# Fitting a nanobody to a DUF4180 domain

How can a binder cover exposed hydrophobic side chains while accommodating the charged and polar groups beside them? This is the problem posed by a largely helical site on a DUF4180 domain-containing protein from Sphingopyxis, where leucine and phenylalanine lie among glutamines, carboxylates and arginines.

Target sequence: MTPSHSYHLMDTDGPILAREGDTNDFLSAAWENSATWLAVPRERLAADFFHLPTGLLGAVAQKFQNYNVGLAILGDIEGEKAASKAFRDFVYETNQRRALWFVANETAFREKLDAQN

Starting nanobody: EVQLLESGGGLVQAGDSLRLSCAASGRTSSTNGMGWFRQAPGKEREFVAAIDLSDGSTYYADSVKGRFTISRDNAKNTVYLQMNSLKPEDTAIYYCAAGRLFVVDGYFFFLFIDYWGQGTQVTVSS

Here is the predicted structure of the unmutated complex.
């Protein structure tokens, strides 16, 4: 029952992750809370994050991986999935892995994290 | 499980060439890409080059395009990085990596690095 993972849920209000350099503040929030996962409401992410060719998602994901912190994006992304097959396929694959998840809300995130036992 | 062993680093002068090798050993991995990252003193690790193990497609950071070439020897499970026209700015520890390569509409991500080598030093004097 006791997971080896802990998480920090970021507030919906606050600075927006709009550029790669903003990632450090988000990672710091995980470290300040001794968390192995950071749950980020989509409201904290610029629209460009969800448009794969901008490179923002890739850069952010790379940095979280470099510091071994899991990243969960919380919120409804059905519009973005409908607009881009590439994004839909990316989300499907990342949700099968152990480091980057797109989930509807905190409850879904906790269920997925607990199931990793 | 895969173990990655880099070789070929050293001290060279600007304008010289070096060839790095990365031998992979161990069990077959679910990863579809191999490549190279580098880290200069005081800087973050950065992507250099990757090769798609399924079709041989190659991908490069802008800073090395036209100077570096990644290739592989399928028979020996080895990936190479040919570095030409070296500059002092290329000085770094070079790490072999095995991970997941995604290609999306003219953009690529080399993510989920499951395996890292120990690194090999490349030093380019001016």
């Amino acid at each position: 029952m006791t997971p080896s993972h802990s998480y920090h849920l970021m507030d919906t209000d606050g600075p927006i992750l709009a550029r790669e350099g903003d990632t450090n503040d988000f990672l710091s929030a995980a470290w300040e809370n001794s968390a192995t996962w950071l749950a980020v409401p989509r409201e904290r992410l610029a629209a460009d994050f969800f448009h794969l060719p901008t490179g923002l998602l890739g850069a952010v994901a790379q940095k979280f991986q470099n510091y071994n912190v899991g990243l969960a994006i919380l919120g409804d992304i059905e519009g973005e999935k409908a607009a881009s097959k590439a994004f839909r396929d990316f989300v499907y694959e990342t949700n099968q892995r152990r480091a980057l998840w797109f989930v509807a809300n905190e409850t879904a995130f906790r269920e997925k994290l607990d199931a990793q036992n | 499980e895969v173990q990655l062993l880099e070789s070929g680093g050293g001290l060279v002068q600007a304008g010289d060439s070096l060839r790095l090798s990365c031998a992979a050993s161990g069990r077959t991995s679910s990863t579809n890409g191999m490549g190279w990252f580098r880290q200069a003193p005081g800087k973050e690790r950065e992507f250099v080059a990757a090769i798609d193990l399924s079709d041989g497609s190659t991908y490069y950071a802008d800073s090395v395009k036209g100077r570096f070439t990644i290739s592989r020897d399928n028979a020996k499970n080895t990936v190479y990085l040919q570095m030409n026209s070296l500059k002092p700015e290329d000085t770094a520890i070079y790490y072999c990596a095995a991970g997941r390569l995604f290609v999306v509409d003219g953009y690529f991500f080399f993510l989920f690095i499951d395996y890292w080598g120990q690194g090999t030093q490349v030093t380019v004097s001016s």

All structures and binding effects here come from prediction rather than experiment. Residues are numbered sequentially along each chain, without an antibody scheme. Each step makes one or more swaps in the reference, the best binder so far, and is judged against it.

## The CDR3 loop against the helices

What happens when the starting nanobody takes the CDR3 swap Y107->L?

Computed binding goes down. The tyrosine rests against target G55, where the lack of a side chain can let a flat ring approach the backbone. Leucine may fit less well, but the variant cannot be placed reliably, so its contacts are unknown.

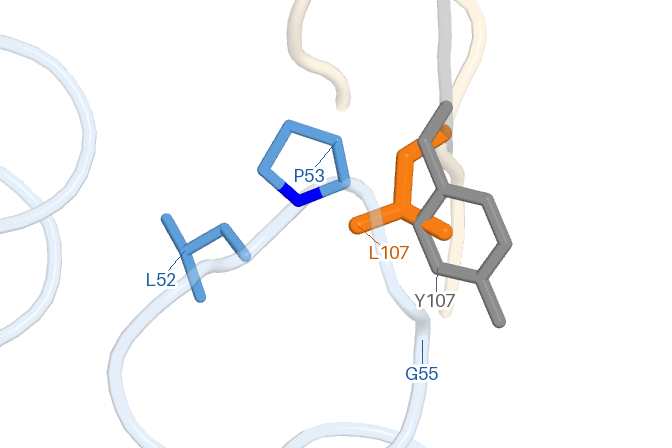
The Y107->L swap near target L52, P53 and G55, with the old side chain gray, the new one orange and target residues blue. In every panel, a dashed line is a polar contact in that particular model; only those that persist from model to model count as bonds in the text.

How does the design respond to F102->G, also in CDR3?

Computed binding falls sharply. The phenylalanine lies against target F90 and E93, while the glycine variant has no dependable bound structure. Removing the ring probably costs both nonpolar contact and loop rigidity.

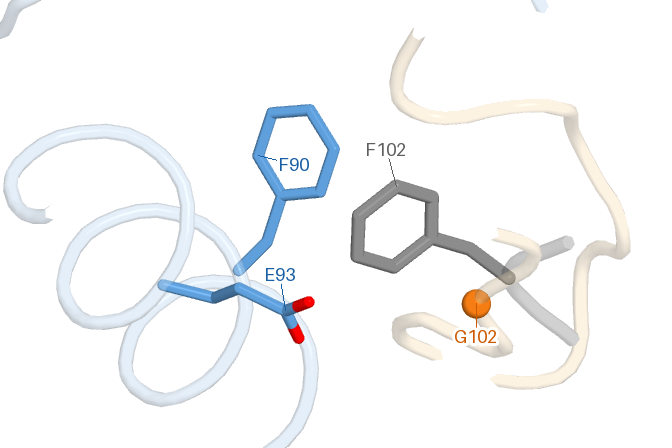
F102->G beside target F90 and E93, with the variant laid onto the earlier design's pose.

What does I113->L do, near the end of CDR3?

Computed binding is essentially unchanged. Isoleucine only grazes target Q65, whereas leucine sits against it and adds a backbone hydrogen bond. Binder Y107 also gains contact with target P53. These additions bring no clear benefit, and the starting design remains the reference.

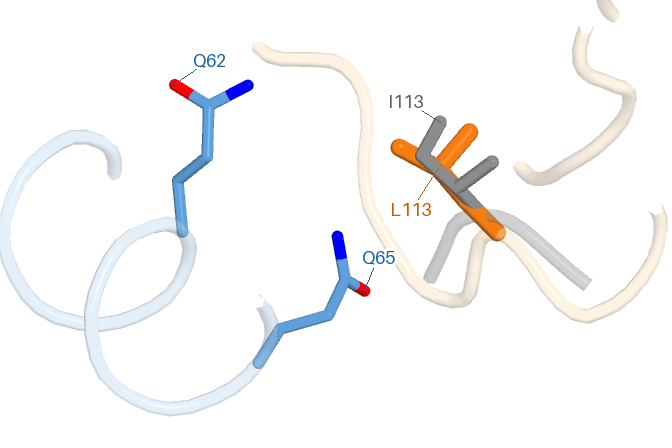
I113->L with target Q62 and Q65.

## Around target Q65 and R97

What follows from pairing R100->F with F112->N in CDR3?

Computed binding goes up, and this design becomes the reference. Binder R100 forms a salt bridge with target E93 but also lies against the like-charged target R97. Phenylalanine keeps the R97 contact without that repulsion. At binder position 112, the old residue touches target T94, R97, A99 and L100 and makes a backbone hydrogen bond to Q65, while asparagine only brushes this region.

The loop's other contacts change too. Binder F110 gains a backbone hydrogen bond to target Q65, and binder F102 and L111 reach target D89 and E93, respectively. Contacts with target L52, G55 and A61 are lost by binder V104, Y107 and L111, in that order. Relief of repulsion is a plausible contributor, but neither swap can be credited alone.

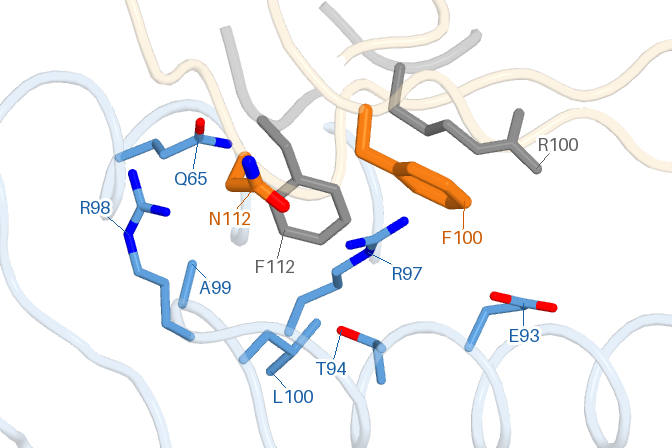
R100->F and F112->N among target Q65, E93, T94 and R97 through L100.

Where does F100->R together with N112->G leave the design?

Computed binding drops. Arginine recovers the salt bridge to target E93 and still touches R97, while glycine only skims target Q65 and R97. Binder D114 switches its salt bridge from target R98 to R97, and binder F102 loses target D89. Restoring an ion pair evidently does not guarantee a net gain, though either swap could be responsible.

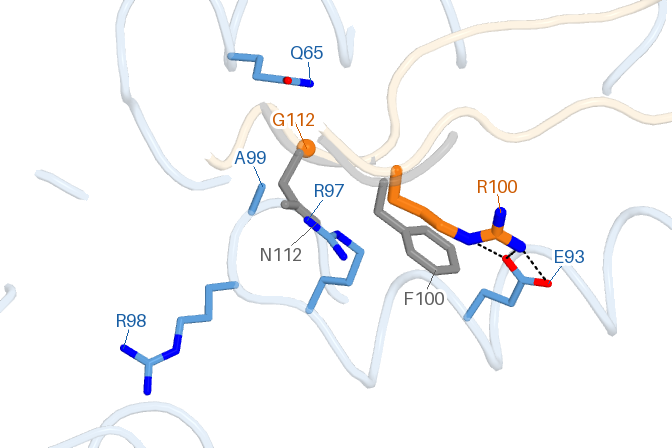
F100->R and N112->G with target Q65, E93, R97 and R98.

What if N112->G is combined with Y107->W instead?

Computed binding goes down. The reference tyrosine touches target P53, whereas tryptophan meets L52. Glycine makes a backbone hydrogen bond to target Q65, but binder L111 loses target R97. Glycine appears in both this step and the previous one and may loosen the loop, although it is never tested alone.

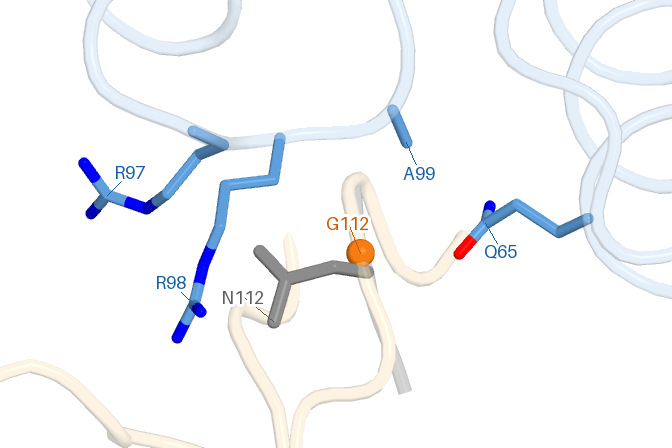
N112->G beside target Q65, R97, R98 and A99.

How does Y107->W fare alongside D114->E, at the base of CDR3?

The pair lowers computed binding. Tryptophan keeps the contact with target P53, but glutamate finds no steady partner in place of aspartate's salt bridge to target R98. A backbone hydrogen bond to target Q65 also passes from binder F110 to N112, among other rearrangements. The extra methylene may misplace the charge, though tryptophan could share the blame.

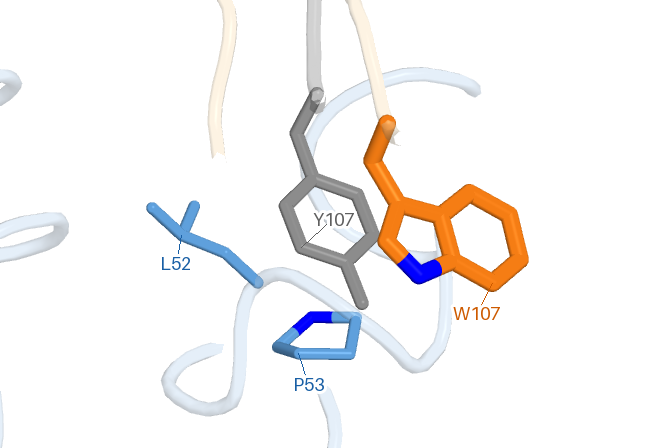
Y107->W beside target L52 and P53.

What is the effect of F100->E by itself?

Computed binding declines. Glutamate stays against target R97, as phenylalanine does, and even adds a salt bridge to it. An exposed ion pair may barely repay the cost of shedding water, whereas an aromatic ring can lie favorably along arginine's flat, charged end. The reference keeps F100.

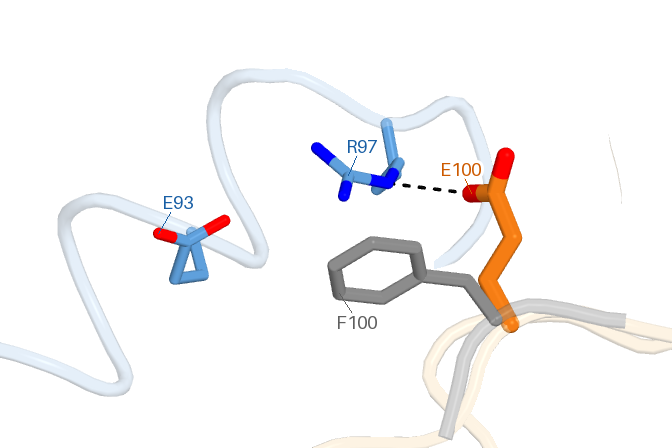
F100->E with target E93 and R97.

## The rim of the interface

What comes of making the CDR3 swaps V104->L and Y107->H together?

Computed binding moves down. Leucine retains valine's contact with target A86 and adds D89, while histidine retains tyrosine's contact with target P53 and adds L52. Binder L111 also gains a backbone hydrogen bond to target Q65. The contacts do not explain the decline.

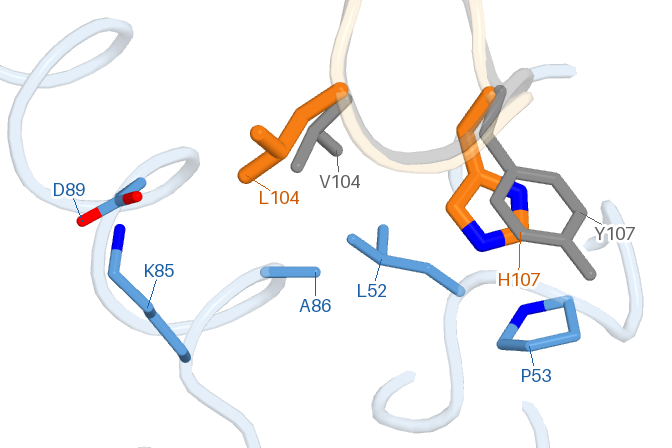
V104->L and Y107->H near target L52, P53, A86 and D89.

How do D105->Y and I113->T, both in CDR3, affect the design?

Computed binding goes down steeply. In the reference, binder D105 makes only glancing contact with target A86, and binder I113 has a backbone hydrogen bond to target Q65. The variant yields no trustworthy placement. Replacing a charge with a bulky ring, or a hydrophobic side chain with a smaller polar one, might alter the loop's shape, but the effects cannot be separated.

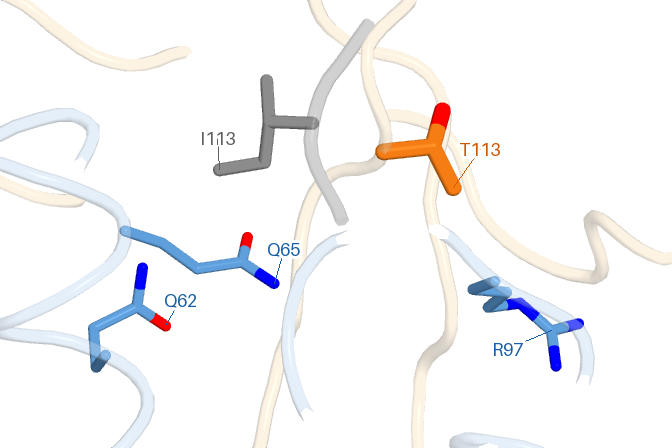
I113->T with target Q62, Q65 and R97.

What does T31->I do in CDR1?

Computed binding stays about level, and the swap is not kept. Neither residue holds a steady contact with the target, so the added hydrophobic surface probably has nothing to cover.

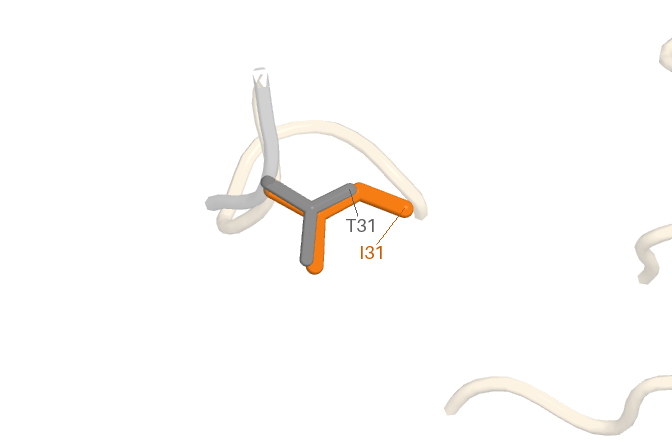
T31->I, with no target residue close enough to be drawn.

What happens when Y107->L is made in the current reference?

Computed binding rises, making this the new reference. Tyrosine's contact with target P53 gives way to leucine against target L52, a natural pairing of aliphatic side chains. Binder framework residue R45 also settles against target N66.

The same swap lowers computed binding in the starting design. The two backgrounds differ only at binder positions 100 and 112, so those changes may seat the loop in a way that suits leucine.

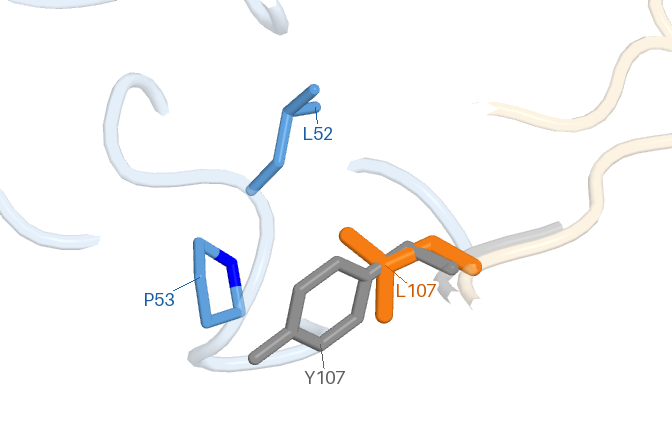
Y107->L beside target L52 and P53.

## From target F90 to the neighboring loop

How does the design take L111->N in CDR3?

There is a large fall in computed binding. Leucine nestles among target F90, E93, T94 and R97, and the asparagine variant cannot be positioned with confidence. The side chains are similar in size, which suggests that a polar amide is poorly suited to this space.

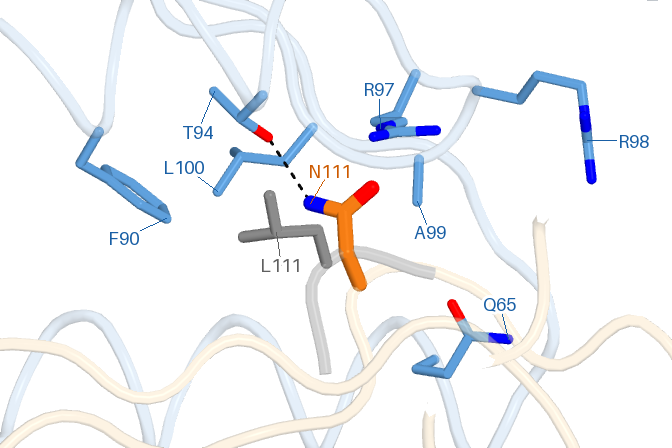
L111->N among target Q65, F90, T94 and R97.

And what about L111->Y?

Computed binding again drops sharply. Tyrosine touches target F90 and L100 and forms a hydrogen bond with T94. However, binder F110 and N112 lose their hydrogen bonds to target Q65 and R97, and binder R45 no longer rests against target N66. The larger ring seems to fit at its neighbors' expense. Taken with the asparagine result, this suggests that both size and nonpolar character matter here.

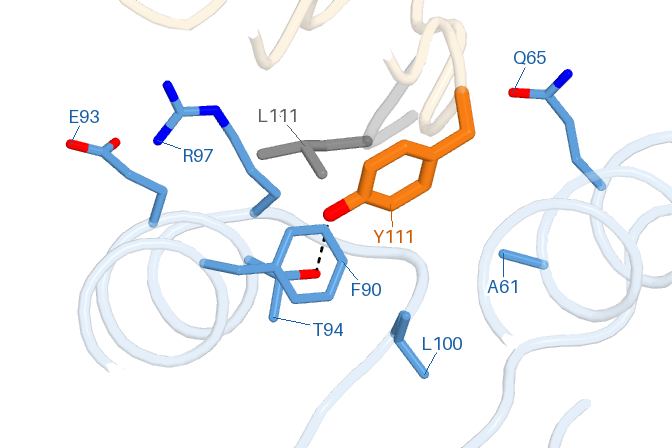
L111->Y with target F90, E93, T94, R97 and L100.

What results from L107->Y combined with D114->V?

Computed binding goes far down. Tyrosine returns from target L52 to P53, and valine, lacking aspartate's charge, loses the salt bridge to target R98. The binder shifts on the target, with its L111 leaving target E93 and T94 and gaining A61. This step undoes a favorable swap as well as removing an ion pair, so the loss cannot be assigned to valine alone.

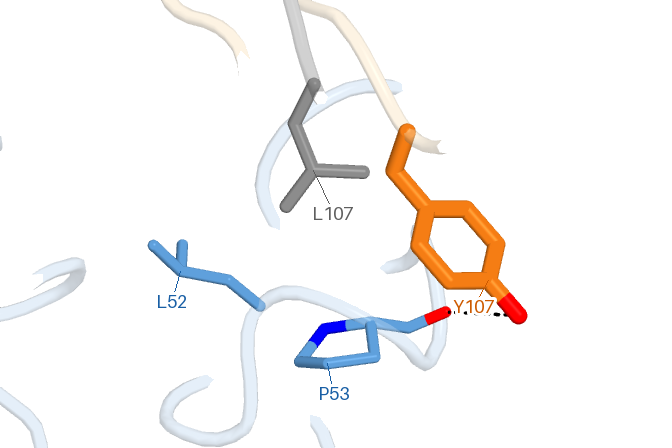
L107->Y beside target L52 and P53.

## The interface as a whole

The best design carries R100->F, F112->N and Y107->L. Its computed binding is far above that of the start, and its interface is predicted with moderate confidence.

Final nanobody: EVQLLESGGGLVQAGDSLRLSCAASGRTSSTNGMGWFRQAPGKEREFVAAIDLSDGSTYYADSVKGRFTISRDNAKNTVYLQMNSLKPEDTAIYYCAAGFLFVVDGLFFFLNIDYWGQGTQVTVSS

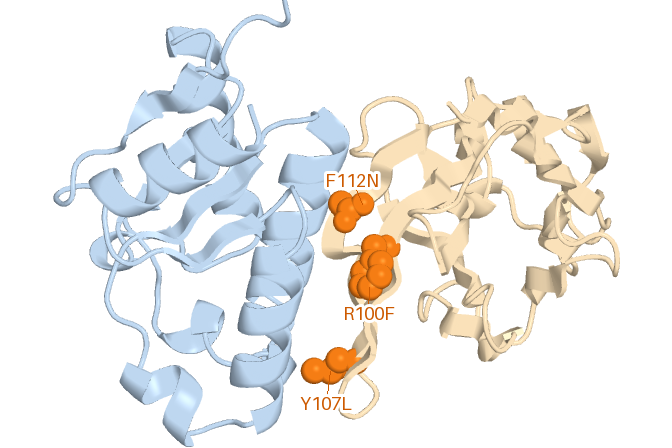
The final complex, with the target pale blue, the binder pale orange and the side chains that differ from the start as orange spheres.

The predictions favor a hydrophobic CDR3 center, with binder F102, F109 and L111 gathered around target F90. Single swaps support a ring at 102 and a medium-sized nonpolar side chain at 111. They also favor phenylalanine over glutamate at binder position 100, against target R97. With binder F100 and N112 in place, leucine is preferred at 107, against target L52.

Polar contacts border this center in the model. Binder F110 and I113 make backbone hydrogen bonds to target Q65, binder N112 hydrogen-bonds to target R97, and binder D114 pairs with target R98. The asparagine and aspartate appear worth keeping, although the evidence comes only from paired swaps. The binder's framework residues F37, E44 and R45 meet target Q62, K63 and N66, but their preferences are untested.

The predictions argue against glycine at binder position 102, an amide or a bulky phenol at 111, and the combination of D105->Y with I113->T. They favor preserving the fit of the whole loop over adding a salt bridge or an extra contact for its own sake.